# Tuning a nanobody against a HigA family antidote protein

The target was an addiction module antidote protein of the HigA family, from Bacteroidales. The binding site spanned helices and nearby loops, combining a hydrophobic patch with acidic and basic side chains.

Target sequence: MSGRFLIYKGFYFSNKYCIFESLRLSLKTIMNKHQDIHIHPGEILLEDVIKPAGITIKEAAGMLKVSRLTLSKILNRRGGITPNIALRIEAVFGGKADFWLRLQRTYDLEEERRNLLLHPVHLEKFRYA

Starting nanobody: QVQLVESGGGLVQAGGSLRLSCAASGLTLRRSIIAWFRRAPGKEREFVAAISLLAEQTYYADSVKGRFTISRDHAKNTVSLQMNSLRPEDTAVYYCAASKRAFIPNVRSEGQYDYWGQGTRVTVSA

Predicted structure:
């Protein structure tokens, strides 16, 4: 069984080689397909709301009546925009809360699609009549 | 250099249909809010429709709801306005507009859009 484990160029030359290469290609395809809409809502809140308003993160947190830690987590992609926060953004900055929730949903689904490629779970399709 | 180019305008009889297209160069529309505005002779420019980076998030003026449909094609970097059941009151120059931001407080306000096309003329005869 010699020669089954070659780690040349970061690939395995064994029965597992095709799995890693297939996963890498699938990830590349998914990233290319969704590249234009994979944006955390916190990035949009920072770049398109807070910065253009000419206020600091501290001031924005005060206006939203949330802790600076809560807001900072969202802006650094470590927290999500909840319905409560989306309604606060609507009340203070305008627009619709639904906008933020749809952005958060889209981001979360794309992150989970990527996670499932890395940690596959076998699922069978339900057969309809 | 960001350029927006409208096409698809023309002359059509009342009850007819037209499809306008807005193509962008120098700007990917992936994050932009894209809107259509129109200006009838002697009037101010008015909001028609908008679409966010998410294709299901659409906005319409009350006067066009149910008759006009805005859509986007990310692969072609274009936005379209399907105009059905056209009326003489729809006669105007139609402008494509884009924001550089993914969020603006009021999608209906022309002052919140950063880039504008030259317009395409739509004439609806009785």
């Amino acid at each position: 069984m010699s020669g089954r484990f070659l780690i040349y160029k970061g690939f395995y030359f064994s029965n597992k080689y095709c799995i890693f290469e297939s996963l890498r290609l699938s990830l590349k395809t998914i990233m290319n397909k969704h590249q234009d809409i994979h944006i955390h809502p916190g990035e949009i809140l920072l770049e398109d709301v807070i910065k253009p308003a000419g206020i600091t993160i501290k001031e924005a947190a005060g206006m939203l009546k949330v802790s600076r830690l809560t807001l900072s987590k969202i802006l650094n992609r470590r927290g999500g925009i909840t319905p409560n926060i989306a309604l606060r953004i609507e009340a203070v900055f305008g627009g619709k809360a639904d906008f933020w929730l749809r952005l958060q949903r889209t981001y979360d689904l794309e992150e989970e699609r990527r996670n499932l490629l890395l940690h596959p779970v076998h699922l069978e399709k339900f057969r309809y009549a | 250099q960001v350029q927006l180019v409208e096409s698809g305008g023309g002359l059509v009889q009342a009850g007819g249909s037209l499809r306008l297209s807005c193509a962008a160069s120098g700007l990917t529309l992936r994050r932009s809010i894209i809107a259509w505005f129109r200006r009838a002779p002697g009037k101010e420019r008015e909001f028609v429709a908008a679409i966010s980076l998410l294709a299901e998030q659409t906005y319409y003026a009350d006067s066009v709801k149910g008759r006009f449909t805005i859509s986007r094609d990310h692969a072609k970097n274009t936005v379209s306005l399907q105009m059905n059941s056209l009326r003489p009151e729809d006669t105007a120059v139609y402008y494509c507009a884009a924001s550089k931001r993914a969020f603006i407080p009021n999608v209906r306000s022309e002052g919140q859009y950063d880039y504008w096309g030259q317009g395409t003329r739509v004439t609806v005869s009785a």

All structures and binding effects here were computed and would need confirming by experiment. Residues are numbered sequentially along each chain, without an antibody numbering scheme. Each candidate was made from, and compared with, the best design so far, called the parent sequence.

## F103->Y

Incorporating F103->Y in the binder's CDR3 loop was predicted to reduce affinity. F103 had nestled against target V49, G95, F99 and W100. Tyrosine kept those contacts and hydrogen-bonded to the target backbone at G94 and G95, while binder R101 lost touch with target P52. The new bonds may not have repaid the cost of burying a hydroxyl.

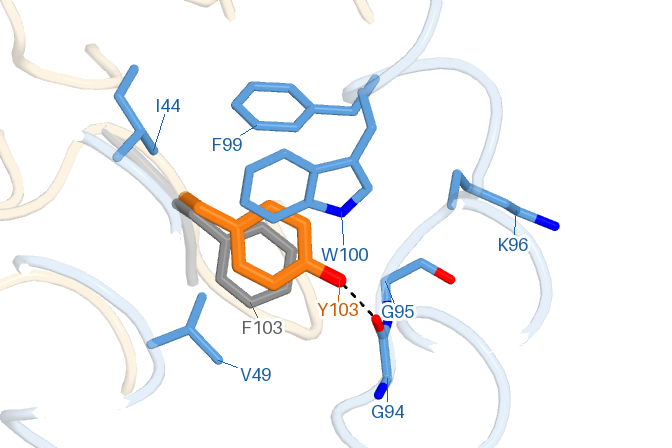
F103->Y, with the old side chain gray, the new one orange, and target residues including V49, G94, G95 and W100 blue. Only one of the repeated predictions is pictured each time, with dashes for its possible hydrogen bonds; a bond that most other predictions lack is treated as absent in the text.

## A102->N and F103->I

Pairing A102->N with F103->I gave a large predicted affinity loss. Binder A102 had rested against target I44, its backbone bonded to target D48. The candidate could not be placed reliably, so the polar asparagine, the missing aromatic ring or both could have been responsible.

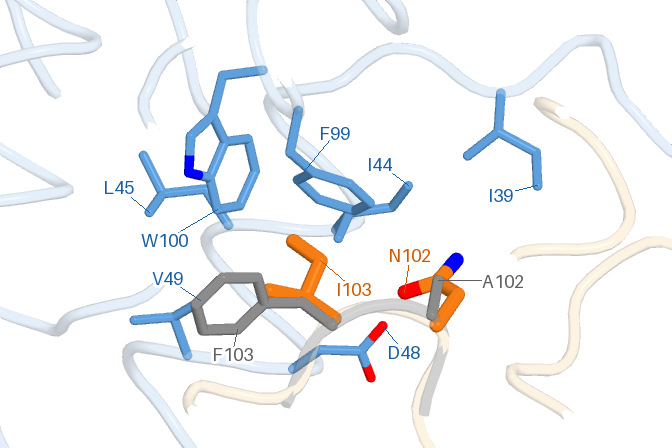
A102->N and F103->I overlaid on the parent's pose, near target I44, D48, V49 and W100.

## L54->W

In silico, the L54->W candidate's affinity fell far below that of the parent sequence. In CDR2, L54 had lain against target R102, L103 and T106. No convincing complex emerged with tryptophan, whose double ring was perhaps too bulky for that space.

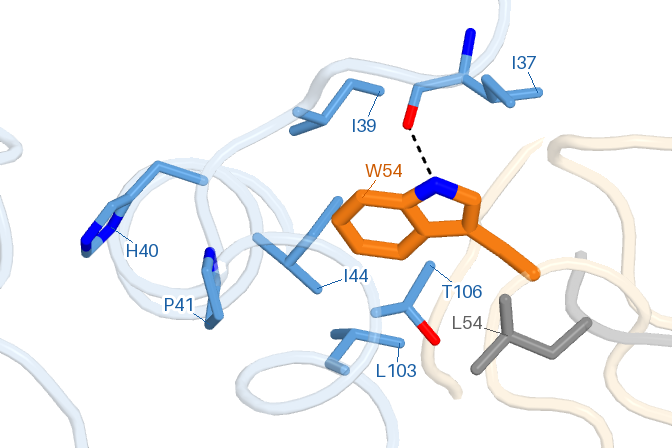
L54->W beside target I39, I44, L103 and T106.

## Q57->E and F103->Y

The candidate with Q57->E and F103->Y was expected to bind far less strongly. Q57, in CDR2, had leaned on target R102. Glutamate might seem a natural partner for that arginine, but the binding geometry was too uncertain to explain the drop. The tyrosine had already been unfavorable alone.

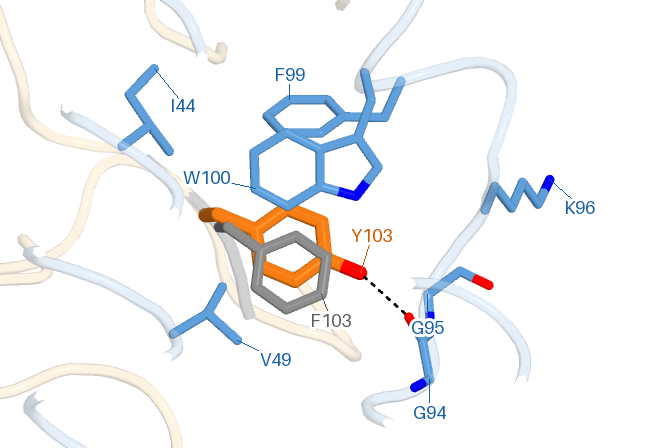
The F103->Y change of this pair, with target V49, G95, F99 and W100.

## F103->V

Carrying F103->V, the binder was severely impaired in modelled binding, and it found no dependable position on the target. Valine is hydrophobic but short, and probably could not span target V49, F99 and W100 as the flat ring had.

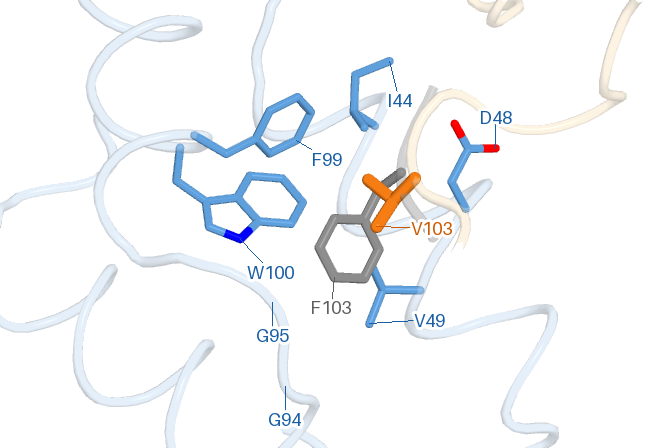
F103->V among target V49, G95, F99 and W100.

## T28->N and F103->Y

Introducing T28->N with F103->Y was predicted to lower affinity. Neither residue at CDR1 position 28 made lasting contact with the target. Tyrosine again bonded to target G94 and G95. Binder P105 lost its backbone hydrogen bond to target G95, while binder E56 gained one to target R102. The result resembled that of F103->Y alone.

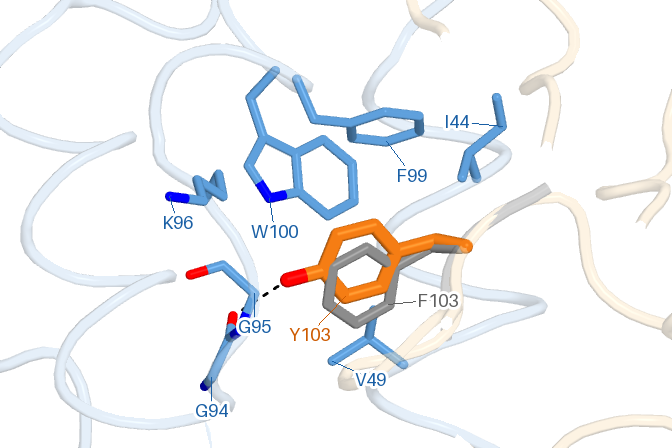
The F103->Y change of this pair, near target G94, G95 and F99.

## R30->H and A102->W

Together, R30->H and A102->W produced a steep loss in predicted affinity. R30, in CDR1, had formed a salt bridge with target D36, and the binder's small A102 had sat against target I44. Tryptophan may have crowded that spot, but no trustworthy structure showed this, and neither change was tested alone.

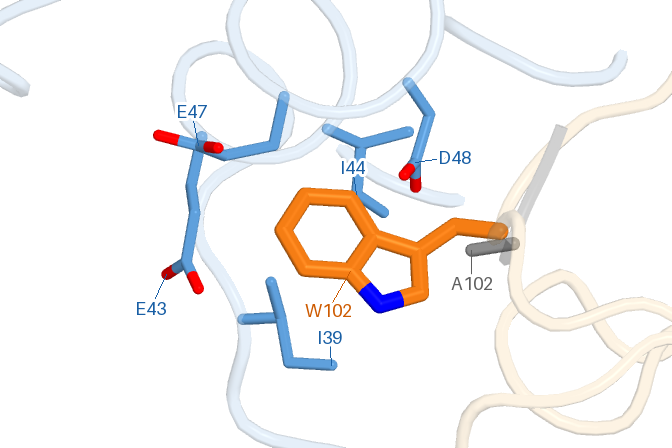
A102->W overlaid on the parent's pose, near target E43, I44 and D48.

## R30->S

The computed affinity of the R30->S candidate was on par with the parent sequence, which was retained. Serine gave up the salt bridge to target D36 and made no persistent contact of its own. The charge pair apparently contributed little, as is common when water competes for both partners.

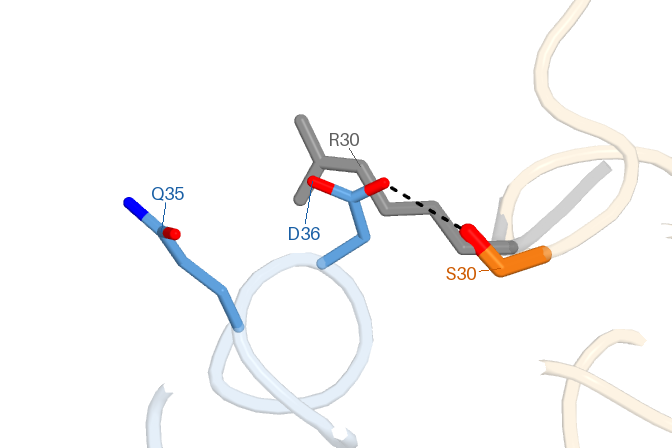
R30->S beside target Q35 and D36.

## F103->H and P105->Y

With F103->H and P105->Y, the nanobody was expected to bind much more weakly. The original residues had engaged the target's hydrophobic patch and its G95 backbone, respectively. The candidate had no well-defined binding mode, leaving histidine's polarity and tyrosine's bulk as possible causes.

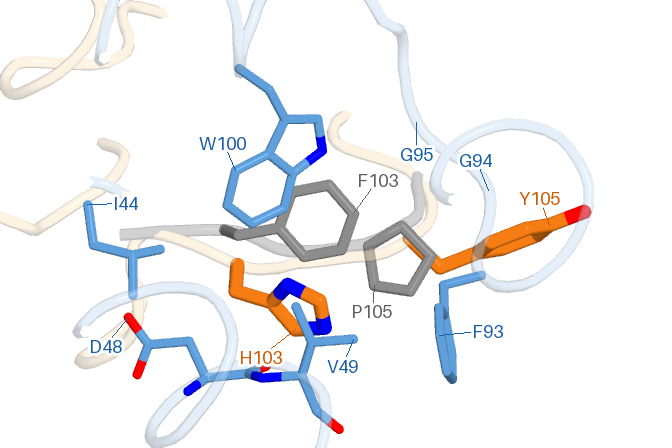
F103->H and P105->Y overlaid on the parent's pose, with target V49, F93, G95 and W100.

## F103->K

Bearing F103->K, the binder was greatly impaired in predicted binding. No credible arrangement was found for the complex. Lysine presumably suffered from bringing a charge to the nonpolar surface of target V49, F99 and W100.

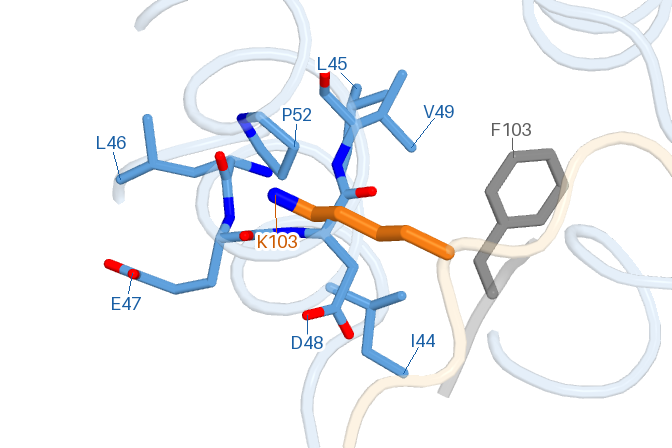
F103->K overlaid on the parent's pose, near target I44, D48 and V49.

## P105->L

Incorporating P105->L in CDR3 was predicted to boost affinity, and this candidate became the parent sequence. Leucine traded proline's backbone hydrogen bond with target G95 for packing against target G94.

Other loops adjusted too. Binder R30 bonded to the backbone of target I37 and paired with target E110. Binder L54 moved from target R102 and T106 toward I39, and binder L53 left target L103. Removing the rigid proline may have let the whole interface settle differently.

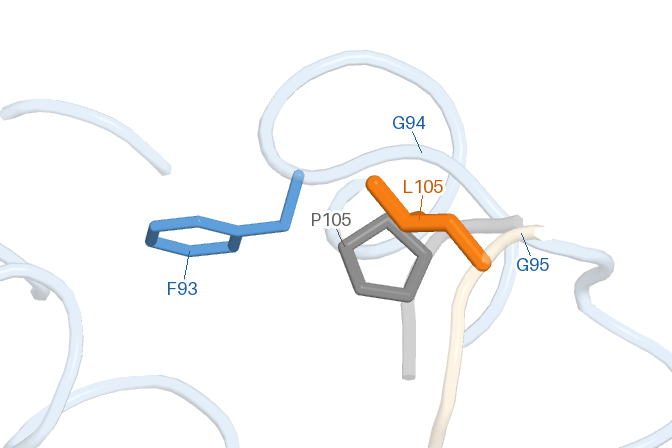
P105->L beside target F93, G94 and G95.

## R31->N and R101->W

Combining R31->N and R101->W led to a large predicted affinity loss. In CDR1, R31 had touched target I39 and I44 and formed a salt bridge with D48. In CDR3, R101 had lain against target D48 and P52. The candidate's placement was unreliable, though removing two positive charges near an acidic stretch plausibly hurt.

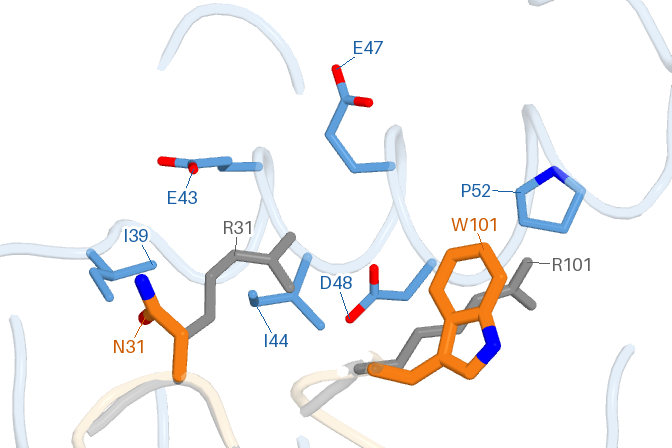
R31->N and R101->W overlaid on the parent's pose, with target I39, I44, D48 and P52.

## R30->V and L105->V

In silico, affinity improved with R30->V and L105->V, and both were carried forward. Binder V30 packed against target D36 and I37, giving up arginine's hydrogen bond to I37 and salt bridge to E110. Binder V105 kept the contact with target G94, while binder R31 lost its salt bridge to target D48. This comparison alone could not divide the credit between the valines.

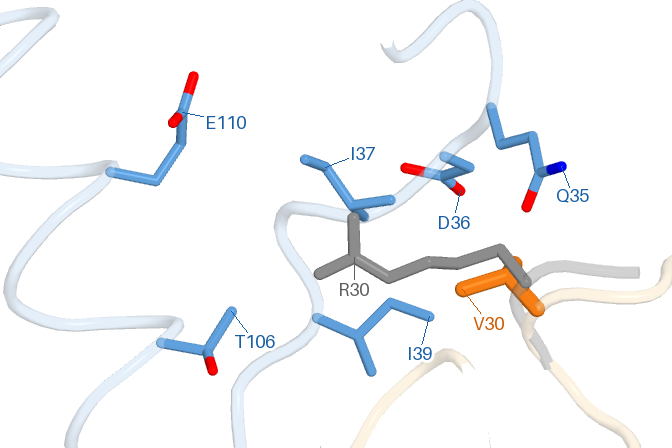
R30->V with target D36, I37 and E110.

## S52->R and F103->Y

The candidate with S52->R and F103->Y was expected to bind far less tightly. S52, in CDR2, had only grazed target F99, which binder F103 also contacted. Enlarging both residues may have overfilled this region, but the modelled complex was too uncertain to tell.

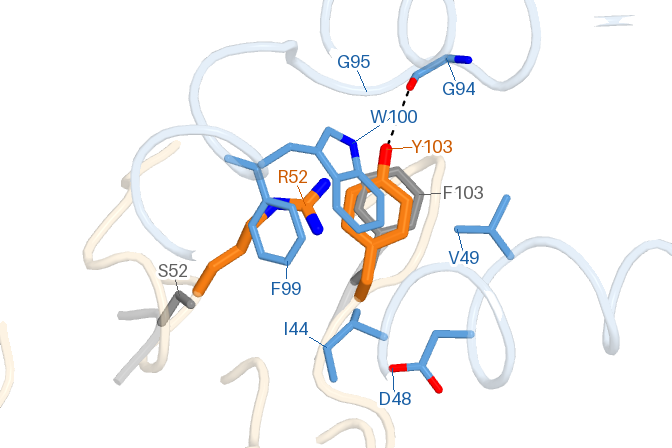
S52->R and F103->Y near target V49, G95, F99 and W100.

## V30->R

Carrying the reversion V30->R, the binder was impaired in modelled binding, so valine stayed. Arginine regained its bonds to target I37 and E110 but lost the packing against D36. Because binder V105 was unchanged, this isolated the benefit of V30. Compact packing seemed to be worth more here than polar bonds from a long, flexible side chain.

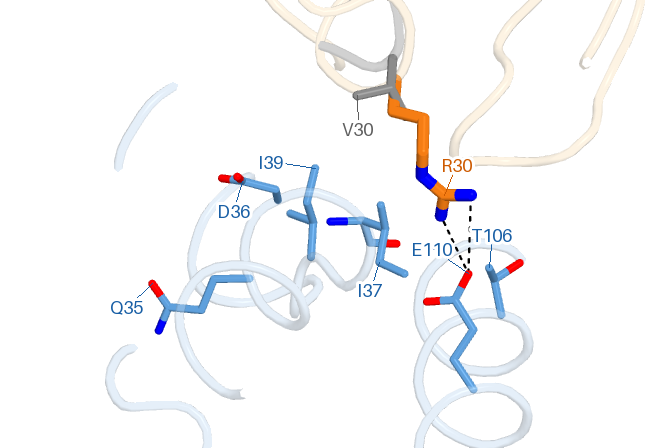
V30->R with target D36, I37 and E110.

## L53->H and Q57->E

Adding L53->H and Q57->E in CDR2 was predicted to cut affinity sharply. L53 had made no stable contact, and histidine merely brushed target I37. Binder E57 kept glutamine's packing against target R102 and added a salt bridge, but sat near the like-charged target D98.

Binder L54 also lost target I39 and I44, and binder A55 swapped packing for a backbone hydrogen bond to target R102. Repulsion would fit both poor results involving Q57->E, although that change was never tested alone.

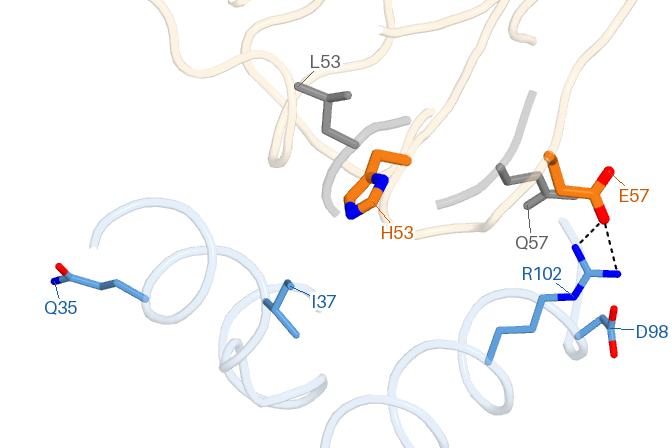
L53->H and Q57->E with target I37, D98 and R102.

## The best design: R30->V and P105->V

The best design differed from the start by two valines. Its predicted binding was far better, with moderate confidence in the modelled interface.

Final sequence: QVQLVESGGGLVQAGGSLRLSCAASGLTLVRSIIAWFRRAPGKEREFVAAISLLAEQTYYADSVKGRFTISRDHAKNTVSLQMNSLRPEDTAVYYCAASKRAFIVNVRSEGQYDYWGQGTRVTVSA

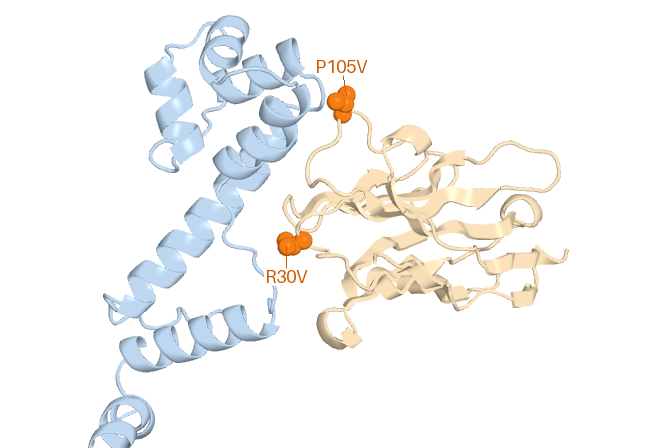
The final complex, with the target pale blue, the binder pale orange, and the R30->V and P105->V side chains as orange spheres.

## What this target wants from a binder

The predictions favored phenylalanine at binder position 103, set against target V49, G95, F99 and W100. Tyrosine, valine and lysine each did worse. They also favored valine at binder position 30, beside target D36 and I37, and an aliphatic residue such as leucine or valine at 105, against target G94. At binder position 54, leucine suited target I39, I44 and L103, whereas tryptophan fared badly.

Around this core, the best model kept a small binder A102 close to target I44 and D48, with binder R31 and R101 near target E43 and D48, and binder E56 paired with target R105. None of these was varied alone.

The predictions argued against disturbing F103 and, more tentatively, against bulk at binder positions 52 and 102 or a negative charge at 57. An extra hydrogen bond or salt bridge was no guarantee of better predicted binding.